Q: The target is azurin: MKGLFRYLFVGVLLGATGVSAASPKCQLTIHSDDQIYWDVSDIKVSNACKNFTVTLIHDGQLSKDVMGHNWVLAKTEDSEPLLRALITEKSNDYLSDDPRIIAHTKLLGGGQVSMVTFEVSKLQLGQAYSFFCSYPEHVGLMHGTLELIED

The starting minibinder is: MEILELSLAKSVAKMFLVILALYPKEIKEKGSLNGEEIEFLEKVFDIVKEISIKLFEIVVSKTDLSEEEKKEVVEEFKKELDKLSDEILKRFSQ

The predicted pose of the binder on its target:
């Protein structure tokens, strides 16, 4: 089988020891592509973080009109009704000011990047959260879970 | 539940179109397709779209949608596939 391979540039590793002691990881980069795919299915957010930042990268080449990707975070119980509302919002990149949205990126086409930062205080221990792409039909392959954890 | 099943069926079909076109080793090495390669890919896309639409019709037939709604969602899916395949071909003909 001929496989598709993407070469990811590994983030810069700082080799300095003892200067920035074990800080919790309060950010995450998600790579998406033209195969209706992203490289994360489960996100754990440390309660040691004040803020959490998600960076979404679209590594593909297709436009947002046919292969758009965003990242939308909500309580799991809100996800299906929220998605039903968002997929009708084509004129607003399948996003809205719905209060069930905890955080979202912009809708991206290939080669684009979007960042979102949200306060960890919006999350509760033991509460189930889901994230998904709200571009129509993409949630079937582009979804995942998020939880607040104690570090 | 029903929206996730339809969503998955459509997404898998779209994913196959992309896989068939964008990431063969030859395309990655050349960077673009010539006219003969484009014509061949168009024929492959026609076959894959036809198969995908027939499979989607089976998935839709198991839903509680009305017969008119079933026809509408299938027609919308055809348009979505055509739009995707047209953009793929346009991007790689350059």
């Amino acid at each position: 089988m001929k496989g598709l391979f993407r070469y990811l540039f590994v983030g810069v590793l700082l080799g300095a020891t003892g200067v920035s002691a074990a800080s919790p990881k309060c950010q995450l980069t998600i790579h998406s592509d033209d195969q209706i795919y992203w490289d994360v299915s489960d996100i754990k957010v440390s309660n040691a973080c004040k803020n959490f930042t998600v960076t979404l990268i679209h590594d593909g080449q297709l436009s947002k009109d046919v292969m758009g990707h965003n990242w939308v975070l909500a309580k799991t119980e809100d996800s299906e009704p929220l998605l039903r509302a968002l997929i009708t919002e084509k004129s607003n990149d399948y996003l809205s000011d719905d209060p069930r949205i905890i955080a979202h990126t912009k809708l991206l086409g290939g080669g684009q990047v979007s960042m979102v930062t949200f306060e960890v205080s919006k999350l509760q221990l033991g509460q189930a959260y889901s994230f998904f792409c709200s571009y129509p039909e993409h949630v079937g392959l582009m979804h995942g879970t998020l939880e607040l954890i104690e570090d | 539940m029903e929206i996730l099943e339809l969503s998955l069926a459509k997404s898998v079909a779209k994913m196959f179109l992309v896989i068939l076109a964008l990431y063969p080793k030859e395309i990655k090495e050349k960077g673009s397709l010539n006219g003969e390669e484009i014509e061949f890919l168009e024929k492959v896309f026609d076959i894959v779209k036809e198969i995908s639409i027939k499979l989607f019709e089976i998935v839709v037939s198991k839903t509680d949608l009305s017969e008119e709604e079933k026809k509408e969602v299938v027609e919308e899916f055809k348009k979505e596939l055509d739009k995707l395949s047209d953009e793929i071909l346009k991007r790689f003909s350059q």

A: Every structure and outcome here is a model's prediction, not a measurement.

Q: What do the binder substitutions I3->K and K14->S do?

A: Predicted binding is reduced, so the start remains the baseline. Neither design docks reliably, leaving no contacts to explain these helix 1 changes.

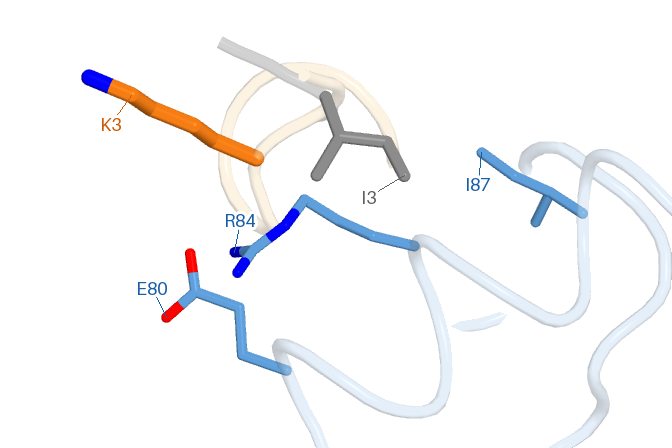
I3->K, with the old side chain gray, the new one orange and target E80, R84 and I87 blue. The close-ups each come from a single predicted structure, whose polar contacts are dashed; the description keeps to bonds found in a majority of the models.

Q: What about I3->L with E80->R?

A: The pair is predicted to boost binding and becomes the baseline. A credible pose emerges, with L3 against target E80, L83 and R84. On binder helix 3, R80 meets target P136 and forms a salt bridge with E137, which the old glutamate might have repelled. Either substitution could be responsible.

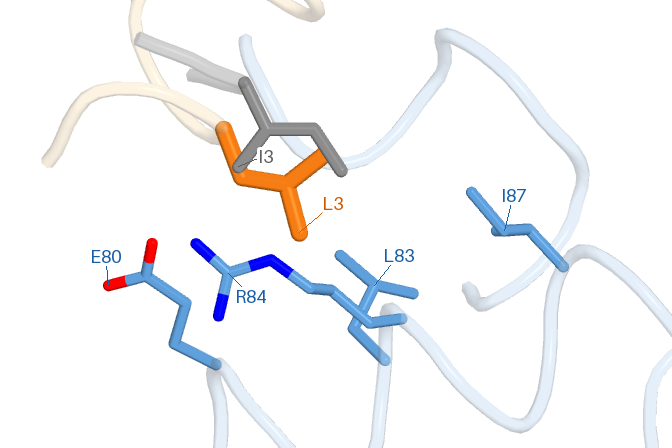
I3->L beside target E80, L83, R84 and I87.

Q: And L22->Y with K90->E?

A: Predicted binding is improved, and both carry forward. On helix 1, L22 only grazes target Q35, whereas tyrosine, longer and polar at its tip, hydrogen-bonds to target D34. Binder position 90, on helix 3, makes no lasting contact either way, though it may still contribute.

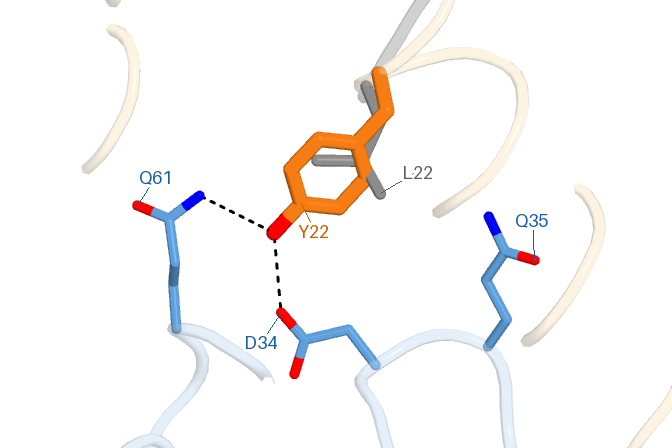
L22->Y near target D34, Q35 and Q61.

Q: How do K10->N and K14->S fare?

A: They are predicted to diminish binding greatly. Position 10 still touches target E137, but serine is too short to keep K14's salt bridge to E137 or its hydrogen bonds to target H138 and the V66 backbone. The binder shifts, possibly from losing that anchor.

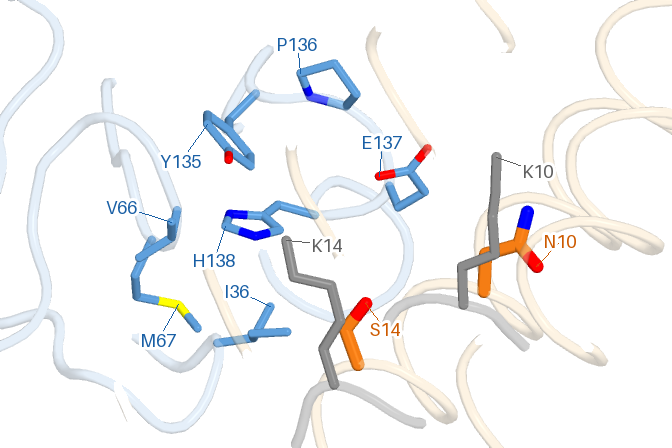
K14->S and K10->N near target I36, V66, E137 and H138.

Q: What comes of E2->R and Y22->N?

A: This design is less likely to bind, by the model. Binder position 2 stays at the fringe, while the shorter N22 loses the hydrogen bond to target D34, a plausible cost.

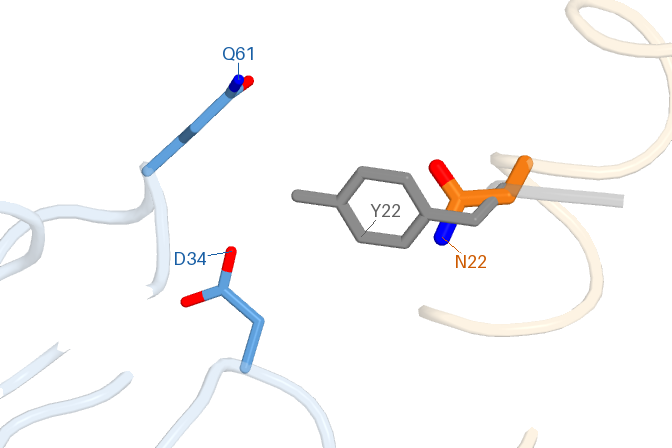
Y22->N beside target D34 and Q61.

Q: What about K10->G with K79->E?

A: Predicted binding is greatly improved, giving a new baseline. Glycine gives up most of lysine's contact with target E137, and position 79 on helix 3 stays off the interface. Binder S7 gains packing against target V139, and K14 trades its hydrogen bond to target H138 for one to the P136 backbone. Less bulk may let helix 1 settle better, though the round doesn't isolate glycine.

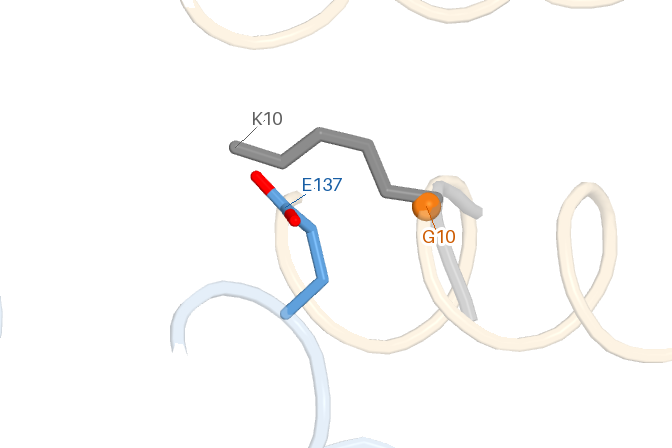
K10->G beside target E137.

Q: And K14->N with R80->E?

A: The pair is computed to be strongly unfavorable. Both salt bridges to target E137 vanish, although N14 hydrogen-bonds to it. The binder moves, and its new glutamate pairs with target K90 and hydrogen-bonds to Y94, apparently a poor exchange.

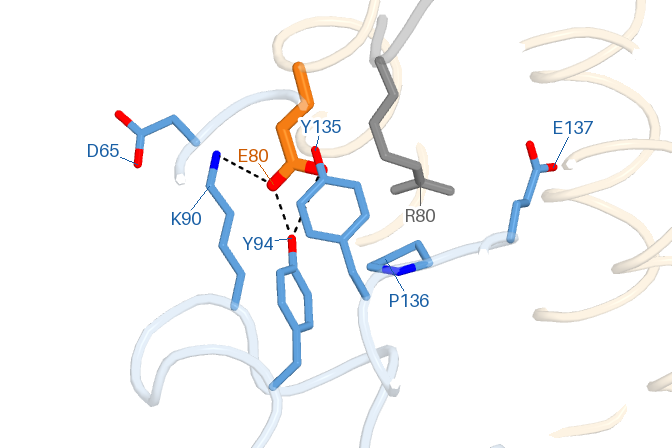
R80->E with target K90, Y94, P136 and E137.

Q: What if R80->E comes with Y22->K instead?

A: Predicted binding is reduced. Position 22 is marginal either way, as the baseline's tyrosine now only brushes target Q61 and L62. Binder E80 puts a negative charge near target E137, probably turning attraction into repulsion.

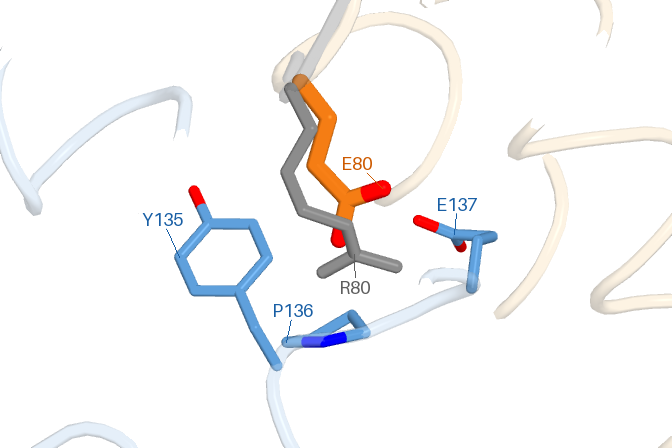
R80->E near target Y135, P136 and E137.

Q: How does the round with S11->T and I51->F go?

A: It is computed to be unfavorable. T11 keeps serine's contacts with target I36 and L141 and adds a hydrogen bond to the E137 backbone, while position 51 on helix 2 stays off the interface. Helix 1 loses other packing against target V139, L141 and Q35, which may outweigh its new hydrogen bonds.

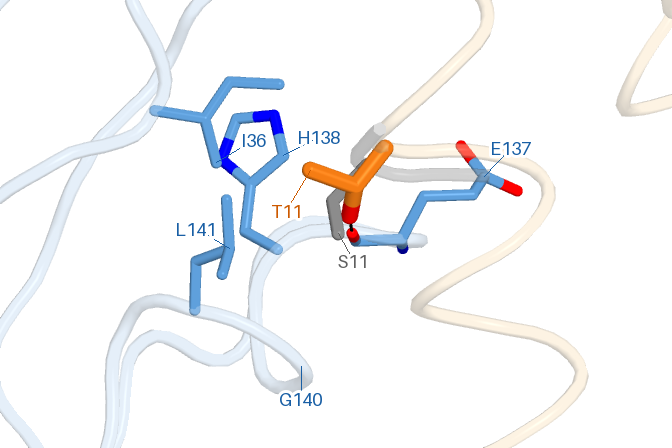
S11->T among target I36, E137 and L141.

Q: What do V18->I and Y22->L do?

A: They are predicted to diminish binding. V18 rests against target D34, but the larger isoleucine only skims D34 and M67, and L22 merely grazes target Q35. Helix 1 also loses packing on target E80 and V139, suggesting a poorer fit.

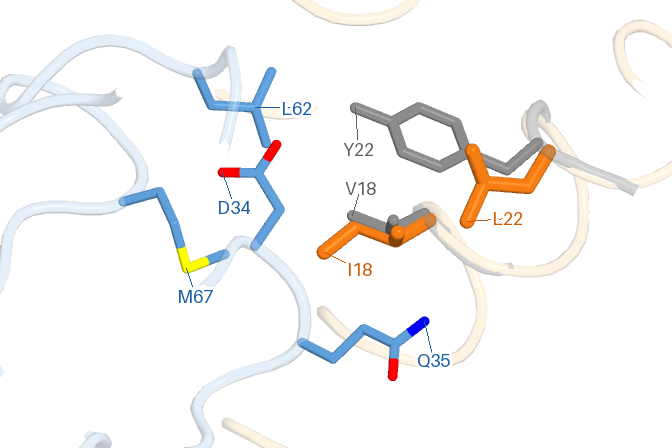
V18->I and Y22->L near target D34, Q35, L62 and M67, with the old binder laid onto the new pose.

Q: And S7->Y with I19->N?

A: Predicted binding is essentially unchanged, so the baseline stays. Y7 touches target E137 and V139 as serine does, and N19 replaces packing against target Q35 with a hydrogen bond. Both sites seem tolerant, unless the effects cancel.

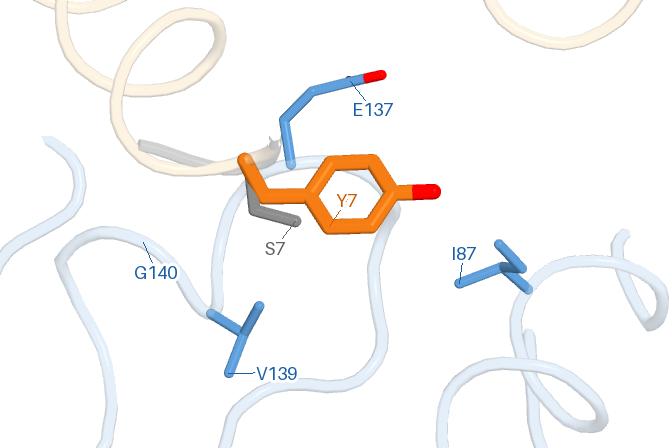
S7->Y near target I87, E137, V139 and G140.

Q: What about G10->K with Y22->L?

A: The design is far less likely to bind, by the model. K10 forms a salt bridge with target E137, yet the contacts from S7 to target V139 and from K14 to the target's P136 backbone disappear. Position 22 remains peripheral. Since Y22->L appears earlier in a milder loss, lysine's bulk is the likelier problem.

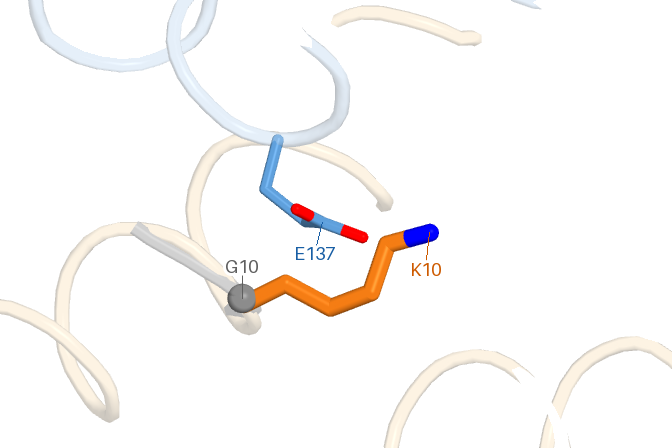
G10->K beside target E137.

Q: How do S11->V and R80->A fare?

A: Predicted binding is sharply reduced. Alanine cannot reach target P136 or E137, so arginine's salt bridge goes. Valine touches more of that target loop than serine does, but binder L4, S7 and L8 lose packing. Lost charge and crowding may both contribute.

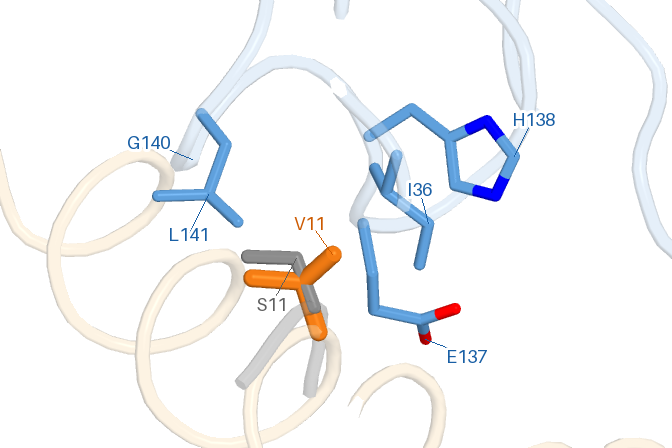
S11->V among target I36, E137, H138, G140 and L141.

Q: What comes of K83->Y and L84->W?

A: These helix 3 substitutions are computed to be highly unfavorable. Y83 removes a positive charge near target K90 but makes little contact. W84 leaves leucine's hydrophobic spot on target V66 and M67 for E137, and binder K14's contacts rearrange. Tryptophan may be too large for that spot.

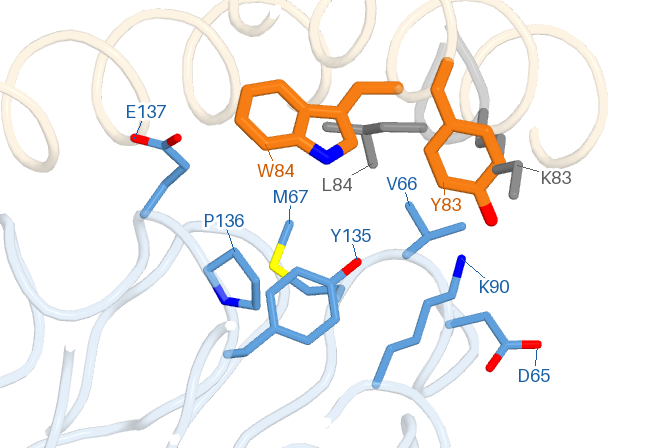
L84->W and K83->Y near target V66, M67, K90 and E137.

Q: And S11->T with K14->Y?

A: They are predicted to diminish binding markedly. Y14 lies against target I36 and H138 but loses lysine's salt bridge to E137 and hydrogen bond to the P136 backbone. T11 again bonds to the target's E137 backbone, apparently no replacement for the charge.

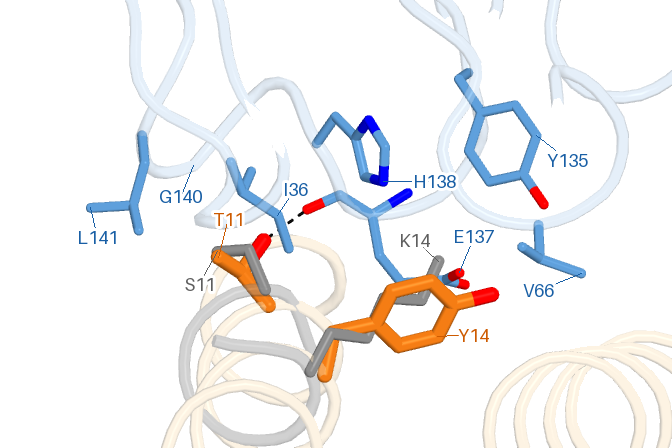
K14->Y and S11->T near target I36, E137, H138 and L141.

Q: What about E2->Y with K83->Y?

A: Predicted binding holds about level, and neither is kept. Y2 turns a glancing contact with target R84 into packing and a hydrogen bond, while binder L3 loses its own contact there. Y83 only brushes target V66. Its apparent harmlessness here points to W84 as the earlier pair's problem.

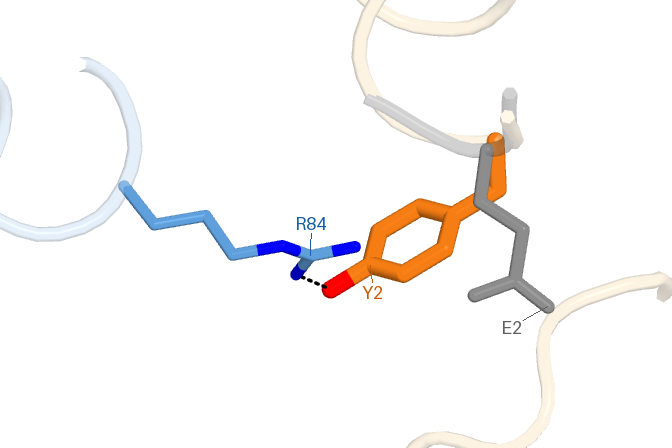
E2->Y beside target R84.

Q: What do V18->M and L84->M do?

A: The model finds this design less likely to bind. M18 keeps target D34 and adds L62, but M84 holds only target M67, losing V66. Binder S7, M15 and R91 also lose contacts, so the longer, flexible side chains may fit less neatly.

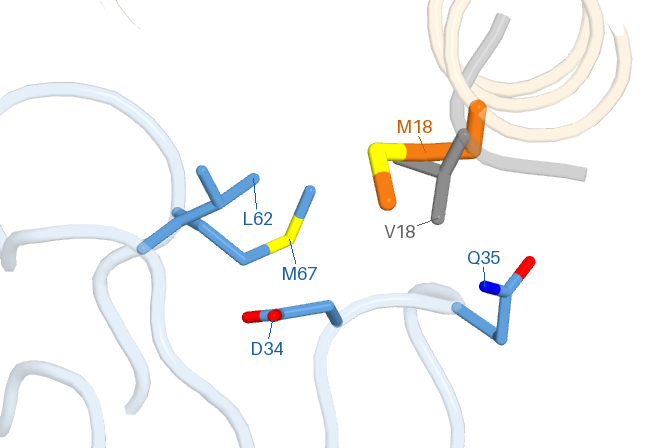
V18->M near target D34, Q35, L62 and M67.

Q: Which design is best overall?

A: The baseline carrying I3->L, K10->G, L22->Y, K79->E, E80->R and K90->E, whose predicted binding is greatly improved over the start: MELLELSLAGSVAKMFLVILAYYPKEIKEKGSLNGEEIEFLEKVFDIVKEISIKLFEIVVSKTDLSEEEKKEVVEEFKERLDKLSDEILERFSQ

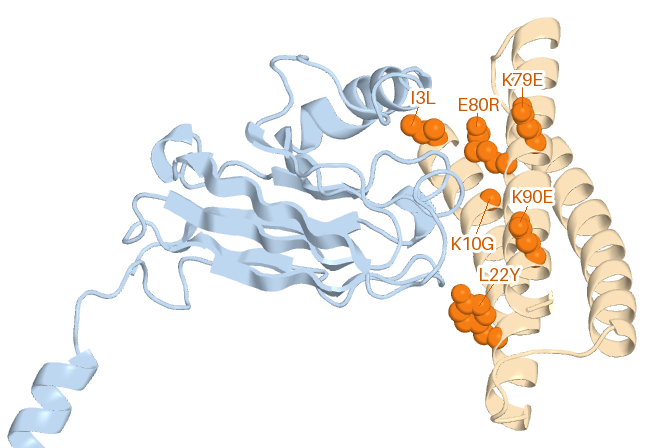
The final complex, with azurin pale blue, the binder pale orange and side chains that differ from the start as orange spheres.

Q: What does azurin want from a binder?

A: The predictions favor two positive side chains, binder K14 and R80, converging on target E137 from separate helices. Along helix 1 they favor small residues, G10 and S11, perhaps because these let position 7 rest on target V139.

Packing surrounds that center: binder L3 on target L83 and R84, L8 and M15 on target L141, V18 on target D34, and L84 on target V66 and M67. Binder E87 and R91 add hydrogen bonds to target S63 and Q61. Tyrosine is preferred at binder position 22, though its faint final contacts don't explain why.

Because the substitutions come in pairs, these preferences are inferences. The predictions argue against removing the binder's positive charge at 14 or 80, restoring lysine at 10, branching at 11, or placing larger or longer side chains at 18 and 84. An extra hydrogen bond or salt bridge doesn't ensure better predicted binding when the surrounding packing is lost.